Side chains at the interface of an antibody and a glutathione S-transferase

The starting design was an antibody Fv whose VH and VL domains sat together over a strand and neighboring loops of the target, a glutathione S-transferase from Paenibacillus. All structures here were modelled, and every gain, loss or lack of change is an estimate from computation, with nothing measured.

The target sequence, possibly a single domain of the protein: MKILHITTQEKWKEAKDKGHYDHDSIASEGFIHCSSPEQVLKVANNLYQGQGNLLLLLIDEDKVNAKVIWEDLYNLNELYPHIYGVLNLEAVINTYDFKPLANGLFQLPAALKGE

The starting design: VH: QVQLQQSGAELVKPGASVKLSCKASGYTSTSPMMYWVKQRPGQGLEWIGEIHTLLELTNFNEKFKSKATLTVDKSSSTAYMQLSSLTSEDSAVYYCTRGPRGAYWGQGTLVTVSA VL: DIQMTQSPASLSVSVGETVTITCRASENIKGSLAWYQQKQGKSPQLLVYAADLLADGVPSRFSGSGSGTQYSLKINSLQSEDFGSYYCQHHRLRPYTFGGGTKLEIK

Predicted starting complex, target first:
Amino acid sequence: MKILHITTQEKWKEAKDKGHYDHDSIASEGFIHCSSPEQVLKVANNLYQGQGNLLLLLIDEDKVNAKVIWEDLYNLNELYPHIYGVLNLEAVINTYDFKPLANGLFQLPAALKGE
Amino acid sequence: QVQLQQSGAELVKPGASVKLSCKASGYTSTSPMMYWVKQRPGQGLEWIGEIHTLLELTNFNEKFKSKATLTVDKSSSTAYMQLSSLTSEDSAVYYCTRGPRGAYWGQGTLVTVSA
Amino acid sequence: DIQMTQSPASLSVSVGETVTITCRASENIKGSLAWYQQKQGKSPQLLVYAADLLADGVPSRFSGSGSGTQYSLKINSLQSEDFGSYYCQHHRLRPYTFGGGTKLEIK
């Protein structure tokens, strides 16, 4: 199954240089926050509105070495995918620039429509 | 580190109410969820319910839904649990916990219901 | 509600032994399970989350395992400080119920 992670271009560059993707949320919450394609715009528009220099990581859940658990830990009435550990780069099958529109809201990259 | 400081022991009469507090402090707060747990003497742990400390959304174990009321004061970082219509079955230690999956626990508040 | 059945209810063991405690969930909890240790007179402390990940500062003699409905906590080479009660808890669906507990006593 395909899942998505919103990150910065800088964090992704660091991950490629180091050979694995780390995120501060692993230390603070135990996992990396991810979304389904159906969830990602809601997350982006609520948390990242107007931010530039973002990337979407397209992740093949079946290739992730760490455990992926779908949970509703924050009482949001939806299950979200959580990666419990560092993300192996092999599981990232593509990246997309993720820029807001002029009004600060996001839309899915054309390549991900119908995913 | 997050620290949870709970209010002191309570000795109360049957039929009365009691309001317990749990103050969060520390230089990092990573999860908005506060959970409450009951433990009667010599017995196991029971999950009472939760409050999202930012959104103030609650969820309860049905067993406690008419017994417990959860609130939060955001300005003081203090969560409250009010227990109503107390009986001897409510005599227990009550814990607050916070963070992903109960990473941080308060010291507990002993409530004794005595005729 | 998801029921958590924990066994055994108690164990008497000696320092240096290896013990295993089990939890069975009434339905698939997909690895969303934690283990806690509670020493007498103290608050519970997180040992394991996500079924098999150790919390910070937990000695490596502790390990978690399992999937689906069946989960275990293993303590290799038991130490004197390991005596107390152990609880599992799931976070799959609310309410987040606990197992009934396992009391680990020195023999």

Numbering runs sequentially along each chain, and antibody residues carry the label VH or VL. VH Pro32, Met33 and His52 gathered around target Tyr74, while VH Arg101 hydrogen-bonded to target Tyr84 and the backbone of Glu29. VL Tyr49, Ala50 and Leu53 also lay against target Tyr84, beside a salt bridge from VL Asp52 to target Lys67. CDR-L3 made hydrogen bonds along the target backbone at Trp70, Asp72 and Leu73. Each trial was built on and compared with the incumbent, the best design up to that point.

The first trial combined two replacements in CDR-L3, VL R92Q and Y96H. VL Arg92 had bonded to the backbone of target Trp70, and VL Tyr96 to that of Asp72. Predicted binding was sharply reduced. Both backbone bonds survived, and the glutamine added contact with target Leu79, so the contacts offered little explanation.

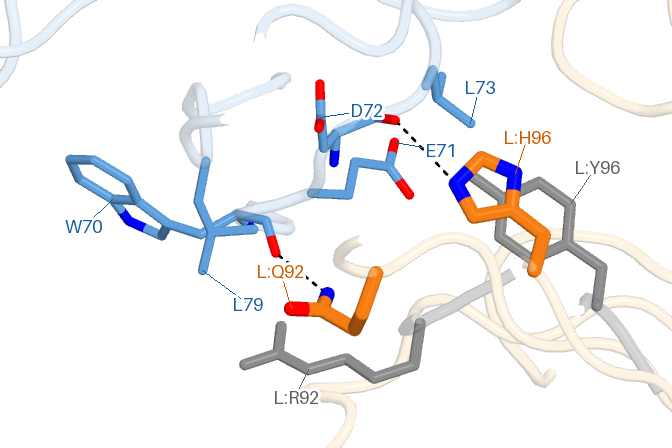
VL R92Q and Y96H near target Trp70, Asp72 and Leu79, with old side chains in gray, new ones in orange and target residues in blue. Dashes in these pictures mark polar contacts in a single prediction; the description keeps to bonds found in a majority of the models.

Trial 2 made VH M33A and H52V, in CDR-H1 and CDR-H2, where both original residues rested against target Tyr74. The calculation strongly disfavored the pair and could not place the antibody reliably. Shrinking both side chains may have left the tyrosine ring unsupported, although their separate effects were unknown.

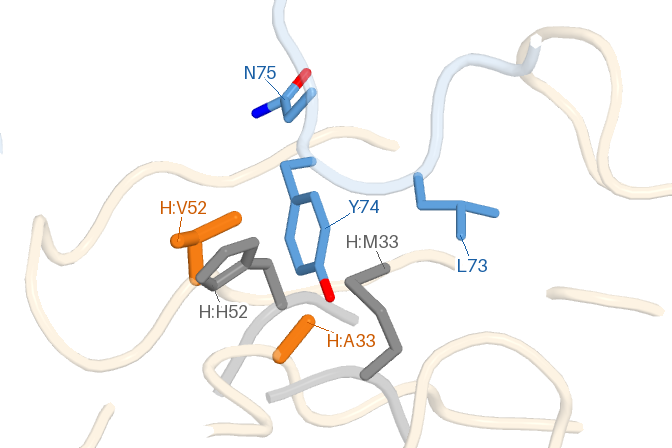
VH M33A and H52V beside target Leu73, Tyr74 and Asn75.

In trial 3, VH Y35F removed the hydroxyl from a CDR-H1 tyrosine that only grazed target Leu73. Predicted binding was reduced. The phenylalanine made no consistent target contact, and VL Arg94 lost its bond to the backbone of target Leu73. Perhaps the hydroxyl had helped organize neighboring side chains.

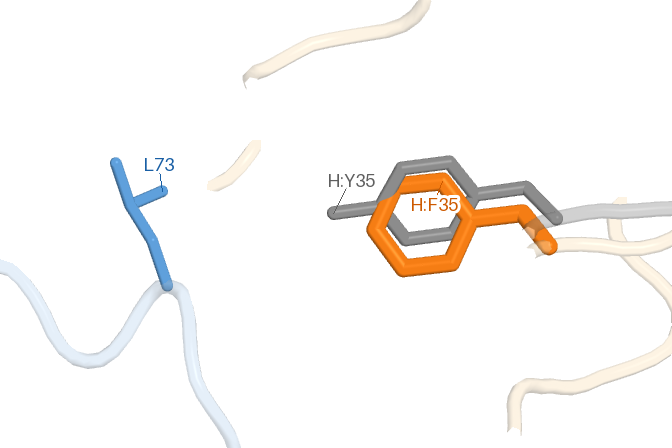
VH Y35F near target Leu73.

Trial 4 tested VH L57S, at a CDR-H2 position in marginal contact with target Asn75. The result was a large drop in predicted binding. Serine touched the asparagine just as lightly, and VH Asn59 even gained a hydrogen bond to it. These contacts did not account for the drop.

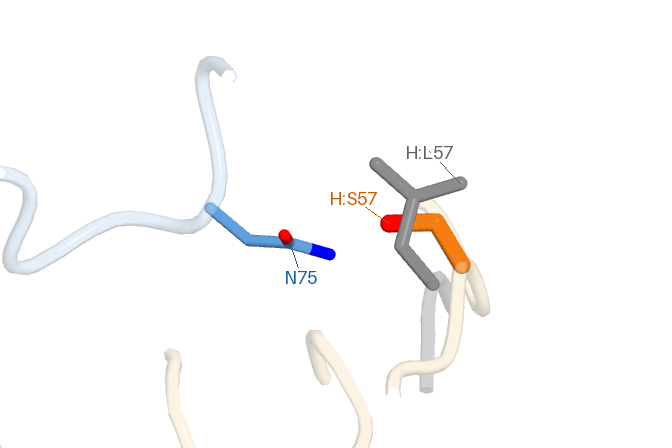
VH L57S near target Asn75.

Next came VL R94L, in trial 5. This CDR-L3 arginine had formed a salt bridge with target Asp72, bonded to the backbone of Asp72 and Leu73, and leaned on Asn75. The replacement was heavily disfavored by the calculation. Leucine kept only the contact with target Asn75. Its side chain has neither charge nor hydrogen-bond donors, which probably made it a poor partner for this polar loop.

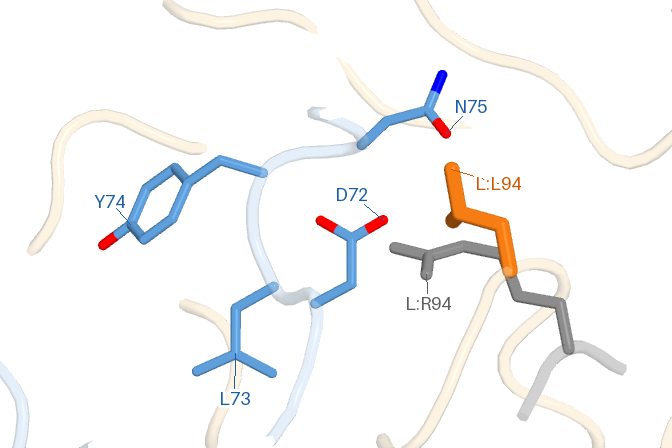
VL R94L along target Asp72, Leu73, Tyr74 and Asn75.

Trial 6 paired VH M33P with VL L53F in CDR-L2. The methionine had lain against target Tyr74, and the leucine against target Tyr84. Predicted binding fell steeply, and no dependable binding arrangement emerged. Proline might have distorted CDR-H1, or phenylalanine might have crowded its site, but the trial could not distinguish these possibilities.

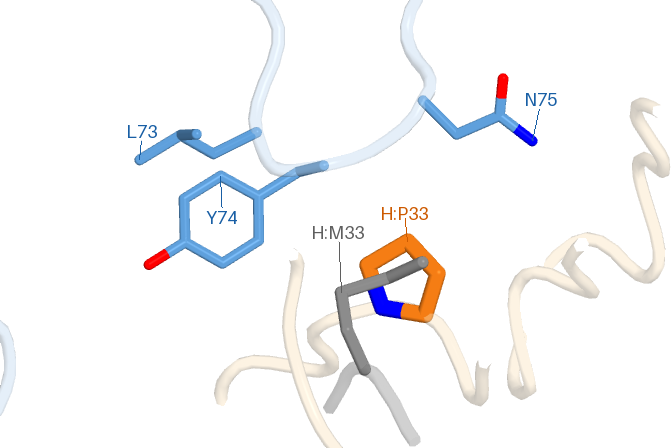
VH M33P beside target Leu73, Tyr74 and Asn75.

Trial 7 introduced VH L57I and VL A51P, whose original residues brushed target Asn75 and Lys67, respectively. The calculation disfavored this combination by a wide margin. Isoleucine stayed peripheral and proline pressed against target Lys67, but the backbone hydrogen bond from VL Ala50 to that lysine disappeared. Proline restricts the backbone and may have reshaped CDR-L2, though the isoleucine could also have contributed.

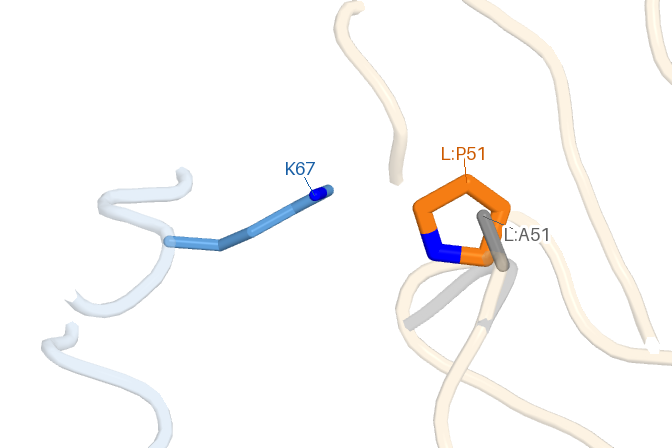
VL A51P next to target Lys67.

For trial 8 the replacement was VL A50F. This CDR-L2 alanine touched target Tyr84 and bonded through its backbone to target Lys67. Predicted binding was greatly reduced, with the antibody's placement left uncertain. An aromatic ring was probably too large for the space that a methyl group had occupied.

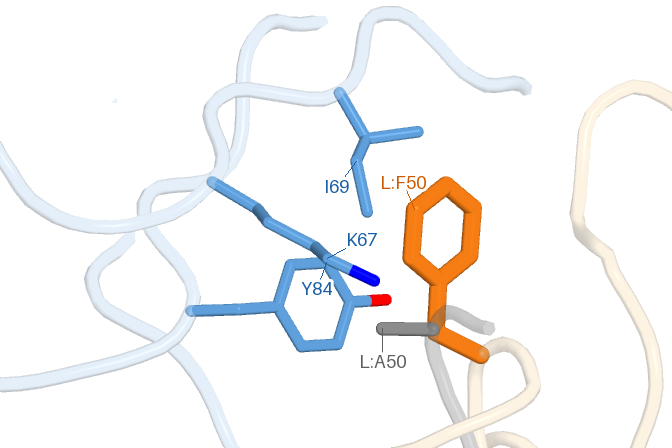
VL A50F among target Lys67, Ile69 and Tyr84.

Trial 9 joined VH N59H in CDR-H2 to VH P100K in CDR-H3. The old residues had only faint contact with target Asn75 and Glu29, respectively. Together the replacements were strongly disfavored. Lysine formed no salt bridge with the glutamate, and histidine remained peripheral. Although new backbone bonds appeared elsewhere, VH Arg101 lost its bond to target Glu29, and VL Arg94 its bond to target Leu73. Removing the proline may have loosened CDR-H3, but that change was not tested alone.

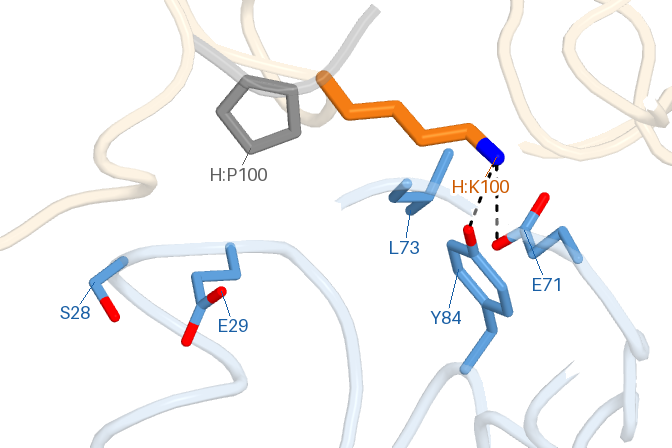
VH P100K near target Glu29, Glu71, Leu73 and Tyr84.

In trial 10, VL D52Y replaced the CDR-L2 aspartate that formed a salt bridge with target Lys67. Predicted binding dropped severely, and the modelled complex became unreliable. Trading a small acid for a large neutral ring removed the lysine's charge partner, a likely cause, though the added bulk may also have mattered.

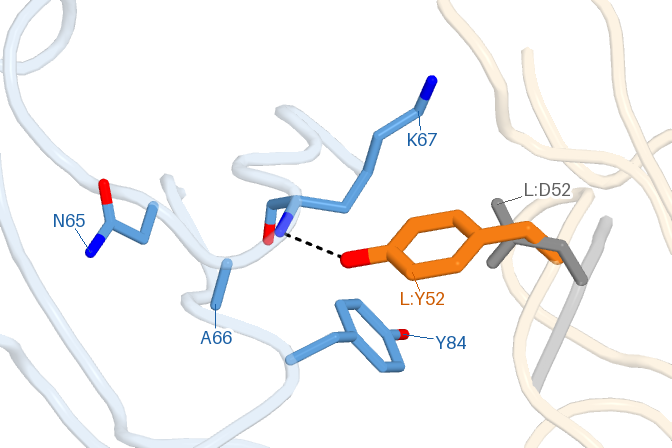
VL D52Y near target Lys67 and Tyr84.

Trial 11 made VL S32V in CDR-L1, where serine had hydrogen-bonded to target Glu71. This was disfavored by the calculation. Valine reached target Ile69 but could not bond to the glutamate, and VH Arg101 lost its bond to the backbone of target Glu29. The new nonpolar contact apparently did not repay the polar ones given up.

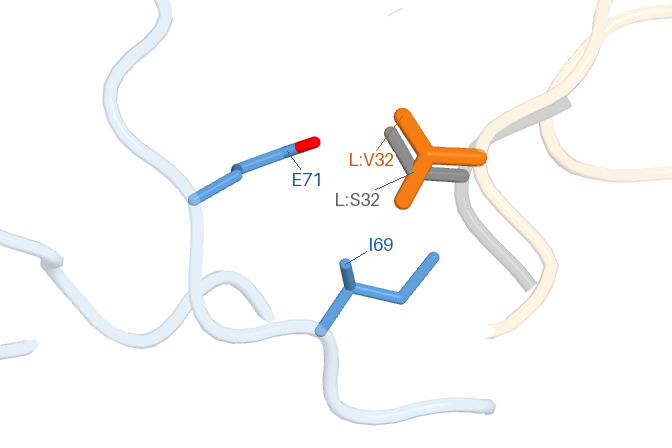
VL S32V beside target Ile69 and Glu71.

Trial 12 combined VH L57V, at the leucine that skimmed target Asn75, with VH R101K, at the CDR-H3 arginine bonded to target Glu29 and Tyr84. A large reduction in predicted binding followed. Valine remained marginal, while lysine made neither bond and merely grazed target Glu29 and Gly30. Arginine's broad guanidinium group may have mattered beyond its charge, but VH Leu57 had already proved sensitive on its own.

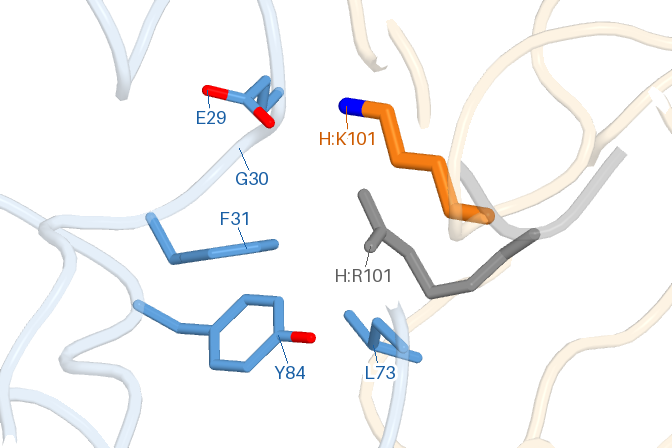
VH R101K among target Glu29, Gly30, Leu73 and Tyr84.

Trial 13 brought together VH A103R and VL A50V. The VH alanine, in CDR-H3, had no regular target contact, and the VL alanine met target Lys67 and Tyr84. Predicted binding was improved, and this design replaced the starting one as the incumbent, with both replacements carried forward. Valine preserved the old contacts and added target Ile69, while arginine just reached target Ala27. VL Ser32 lost its bond to target Glu71. Valine plausibly filled a space too tight for phenylalanine, although neither replacement could be credited alone.

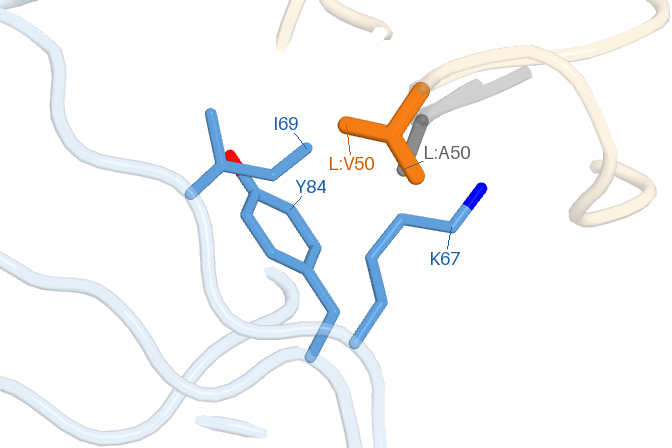
VL A50V among target Lys67, Ile69 and Tyr84.

Trial 14 tested VH M33Y with VL D52F, changing the methionine against target Tyr74 and the aspartate paired with target Lys67. The calculation strongly disfavored them and yielded no trustworthy placement. Losing the salt bridge was a plausible cause, as with VL D52Y, and the effect of the VH tyrosine could not be separated from it.

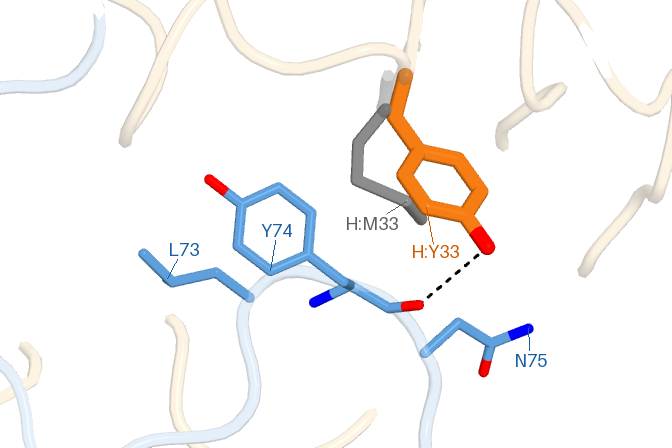
VH M33Y beside target Leu73, Tyr74 and Asn75.

Trial 15 took VL Y96H alone, at the tyrosine bonded to the backbone of target Asp72. Predicted binding was much reduced. Histidine kept that bond, touched target Leu73 and bonded to Asn75. However, VH Pro32 and His52 lost contact with target Tyr74, and VL Arg94 lost its bond to target Leu73. The shorter ring may have won local contacts by shifting the wider interface.

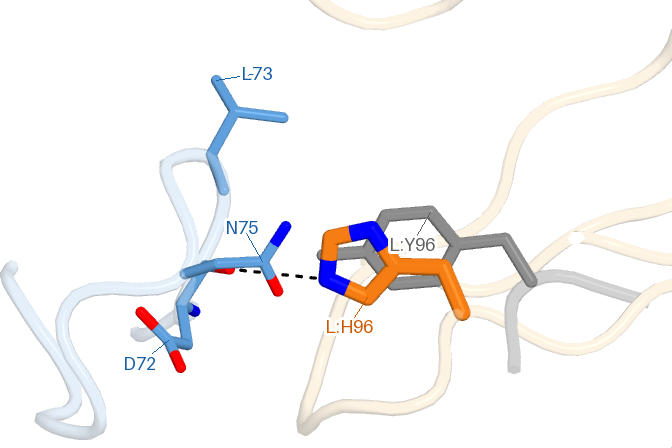
VL Y96H near target Asp72, Leu73 and Asn75.

In trial 16, VL Y96E put an acid in place of the same tyrosine and its bond to target Asp72. It was disfavored, though less heavily than histidine. Glutamate found no lasting target contact, and the salt bridge from VL Arg94 to target Asp72 vanished. Repulsion from the aspartate was possible, but both variants suggested that tyrosine's size and reach suited this site.

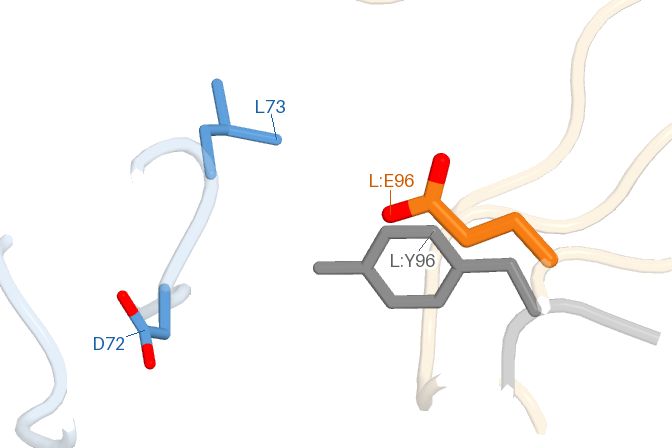
VL Y96E near target Asp72 and Leu73.

Trial 17 made VL S32Q, at a serine that by then only brushed target Glu71. The calculation favored it, and the glutamine joined the incumbent. It both hydrogen-bonded to target Glu71 and lay against Ile69, where valine had managed only the latter, so length combined with a polar tip was the likely advantage. VH Pro100 gained contact with target Phe31, and VH Arg103 with target Glu29. The gain came despite losing the bond from VL Arg92 to target Trp70 and the salt bridge from VL Arg94 to target Asp72.

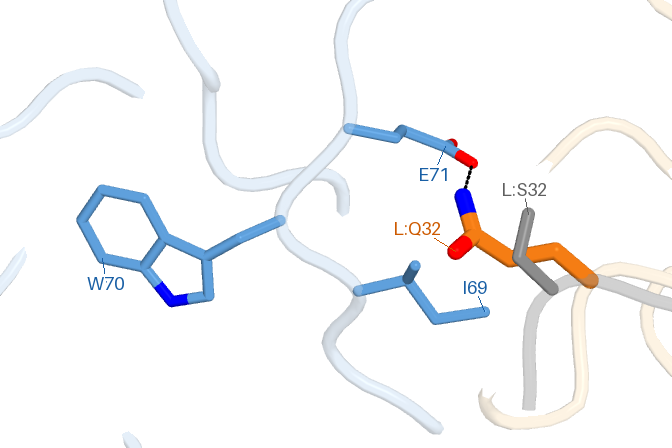
VL S32Q beside target Ile69, Trp70 and Glu71.

Trial 18 paired VH Y104P, at a CDR-H3 tyrosine that grazed target Ser28, with VL L53F, at the leucine against target Tyr84. Predicted binding was reduced by a large amount. Proline had no persistent target contact, and phenylalanine scarcely met target Tyr84. VH Pro100 and Arg103 lost their packing around target Glu29 and Phe31, even as VL Arg94 regained its salt bridge. A distorted CDR-H3, a poorly fitting ring or both could have been responsible.

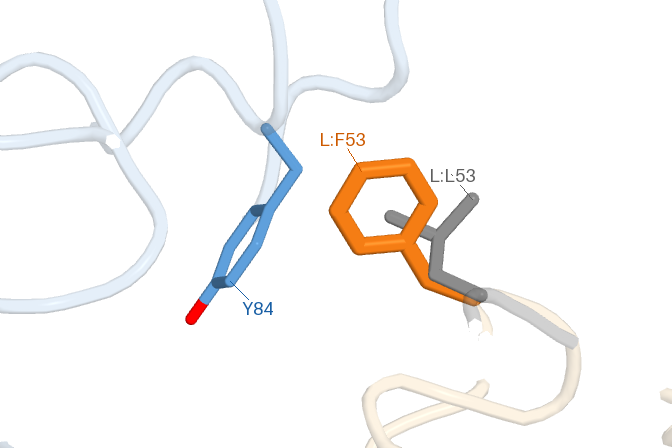
VL L53F beside target Tyr84.

The best design overall was the incumbent from trial 17, carrying VH A103R, VL A50V and VL S32Q. Its predicted binding was greatly improved over the start, and its interface was modelled with confidence.

The final design: VH: QVQLQQSGAELVKPGASVKLSCKASGYTSTSPMMYWVKQRPGQGLEWIGEIHTLLELTNFNEKFKSKATLTVDKSSSTAYMQLSSLTSEDSAVYYCTRGPRGRYWGQGTLVTVSA VL: DIQMTQSPASLSVSVGETVTITCRASENIKGQLAWYQQKQGKSPQLLVYVADLLADGVPSRFSGSGSGTQYSLKINSLQSEDFGSYYCQHHRLRPYTFGGGTKLEIK

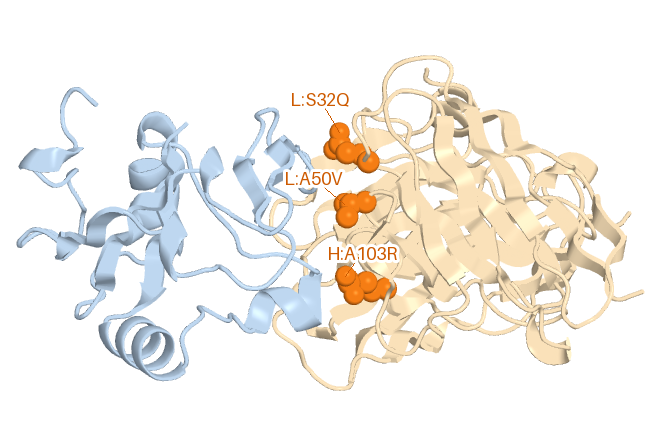
The whole final complex, with the target in pale blue, the antibody in pale orange and side chains that differ from the start as orange spheres.

For this target, the predictions favored a close fit around two tyrosines. Target Tyr74 was held by VH Pro32, Met33 and His52, and target Tyr84 by VL Tyr49, Val50 and Leu53. They favored an acid at VL 52 facing target Lys67, a modest nonpolar side chain at VL 50, and a long polar one at VL 32 spanning target Ile69 and Glu71.

Along the target loop from Asp72 to Asn75, they favored arginine at VL 94 and tyrosine at VL 96, whose bonds to the backbone persisted in the final design even without the salt bridge to Asp72. In CDR-H3, the favored design kept VH Arg101, by then paired with target Glu71 and bonded to Tyr84, with VH Pro100 and Arg103 against target Glu29, though none of these was tested singly.

The predictions argued against aromatic rings at VL 50 and 52, and against losing the hydroxyl of VH Tyr35 or shrinking VH Leu57, however slight their target contacts looked. Designs with new loop prolines, phenylalanine at VL 53 or changes at VH 33 also fared poorly, always in combinations. Extra contacts alone were a weak guide, and the favored designs added theirs while keeping both target tyrosines and Lys67 engaged.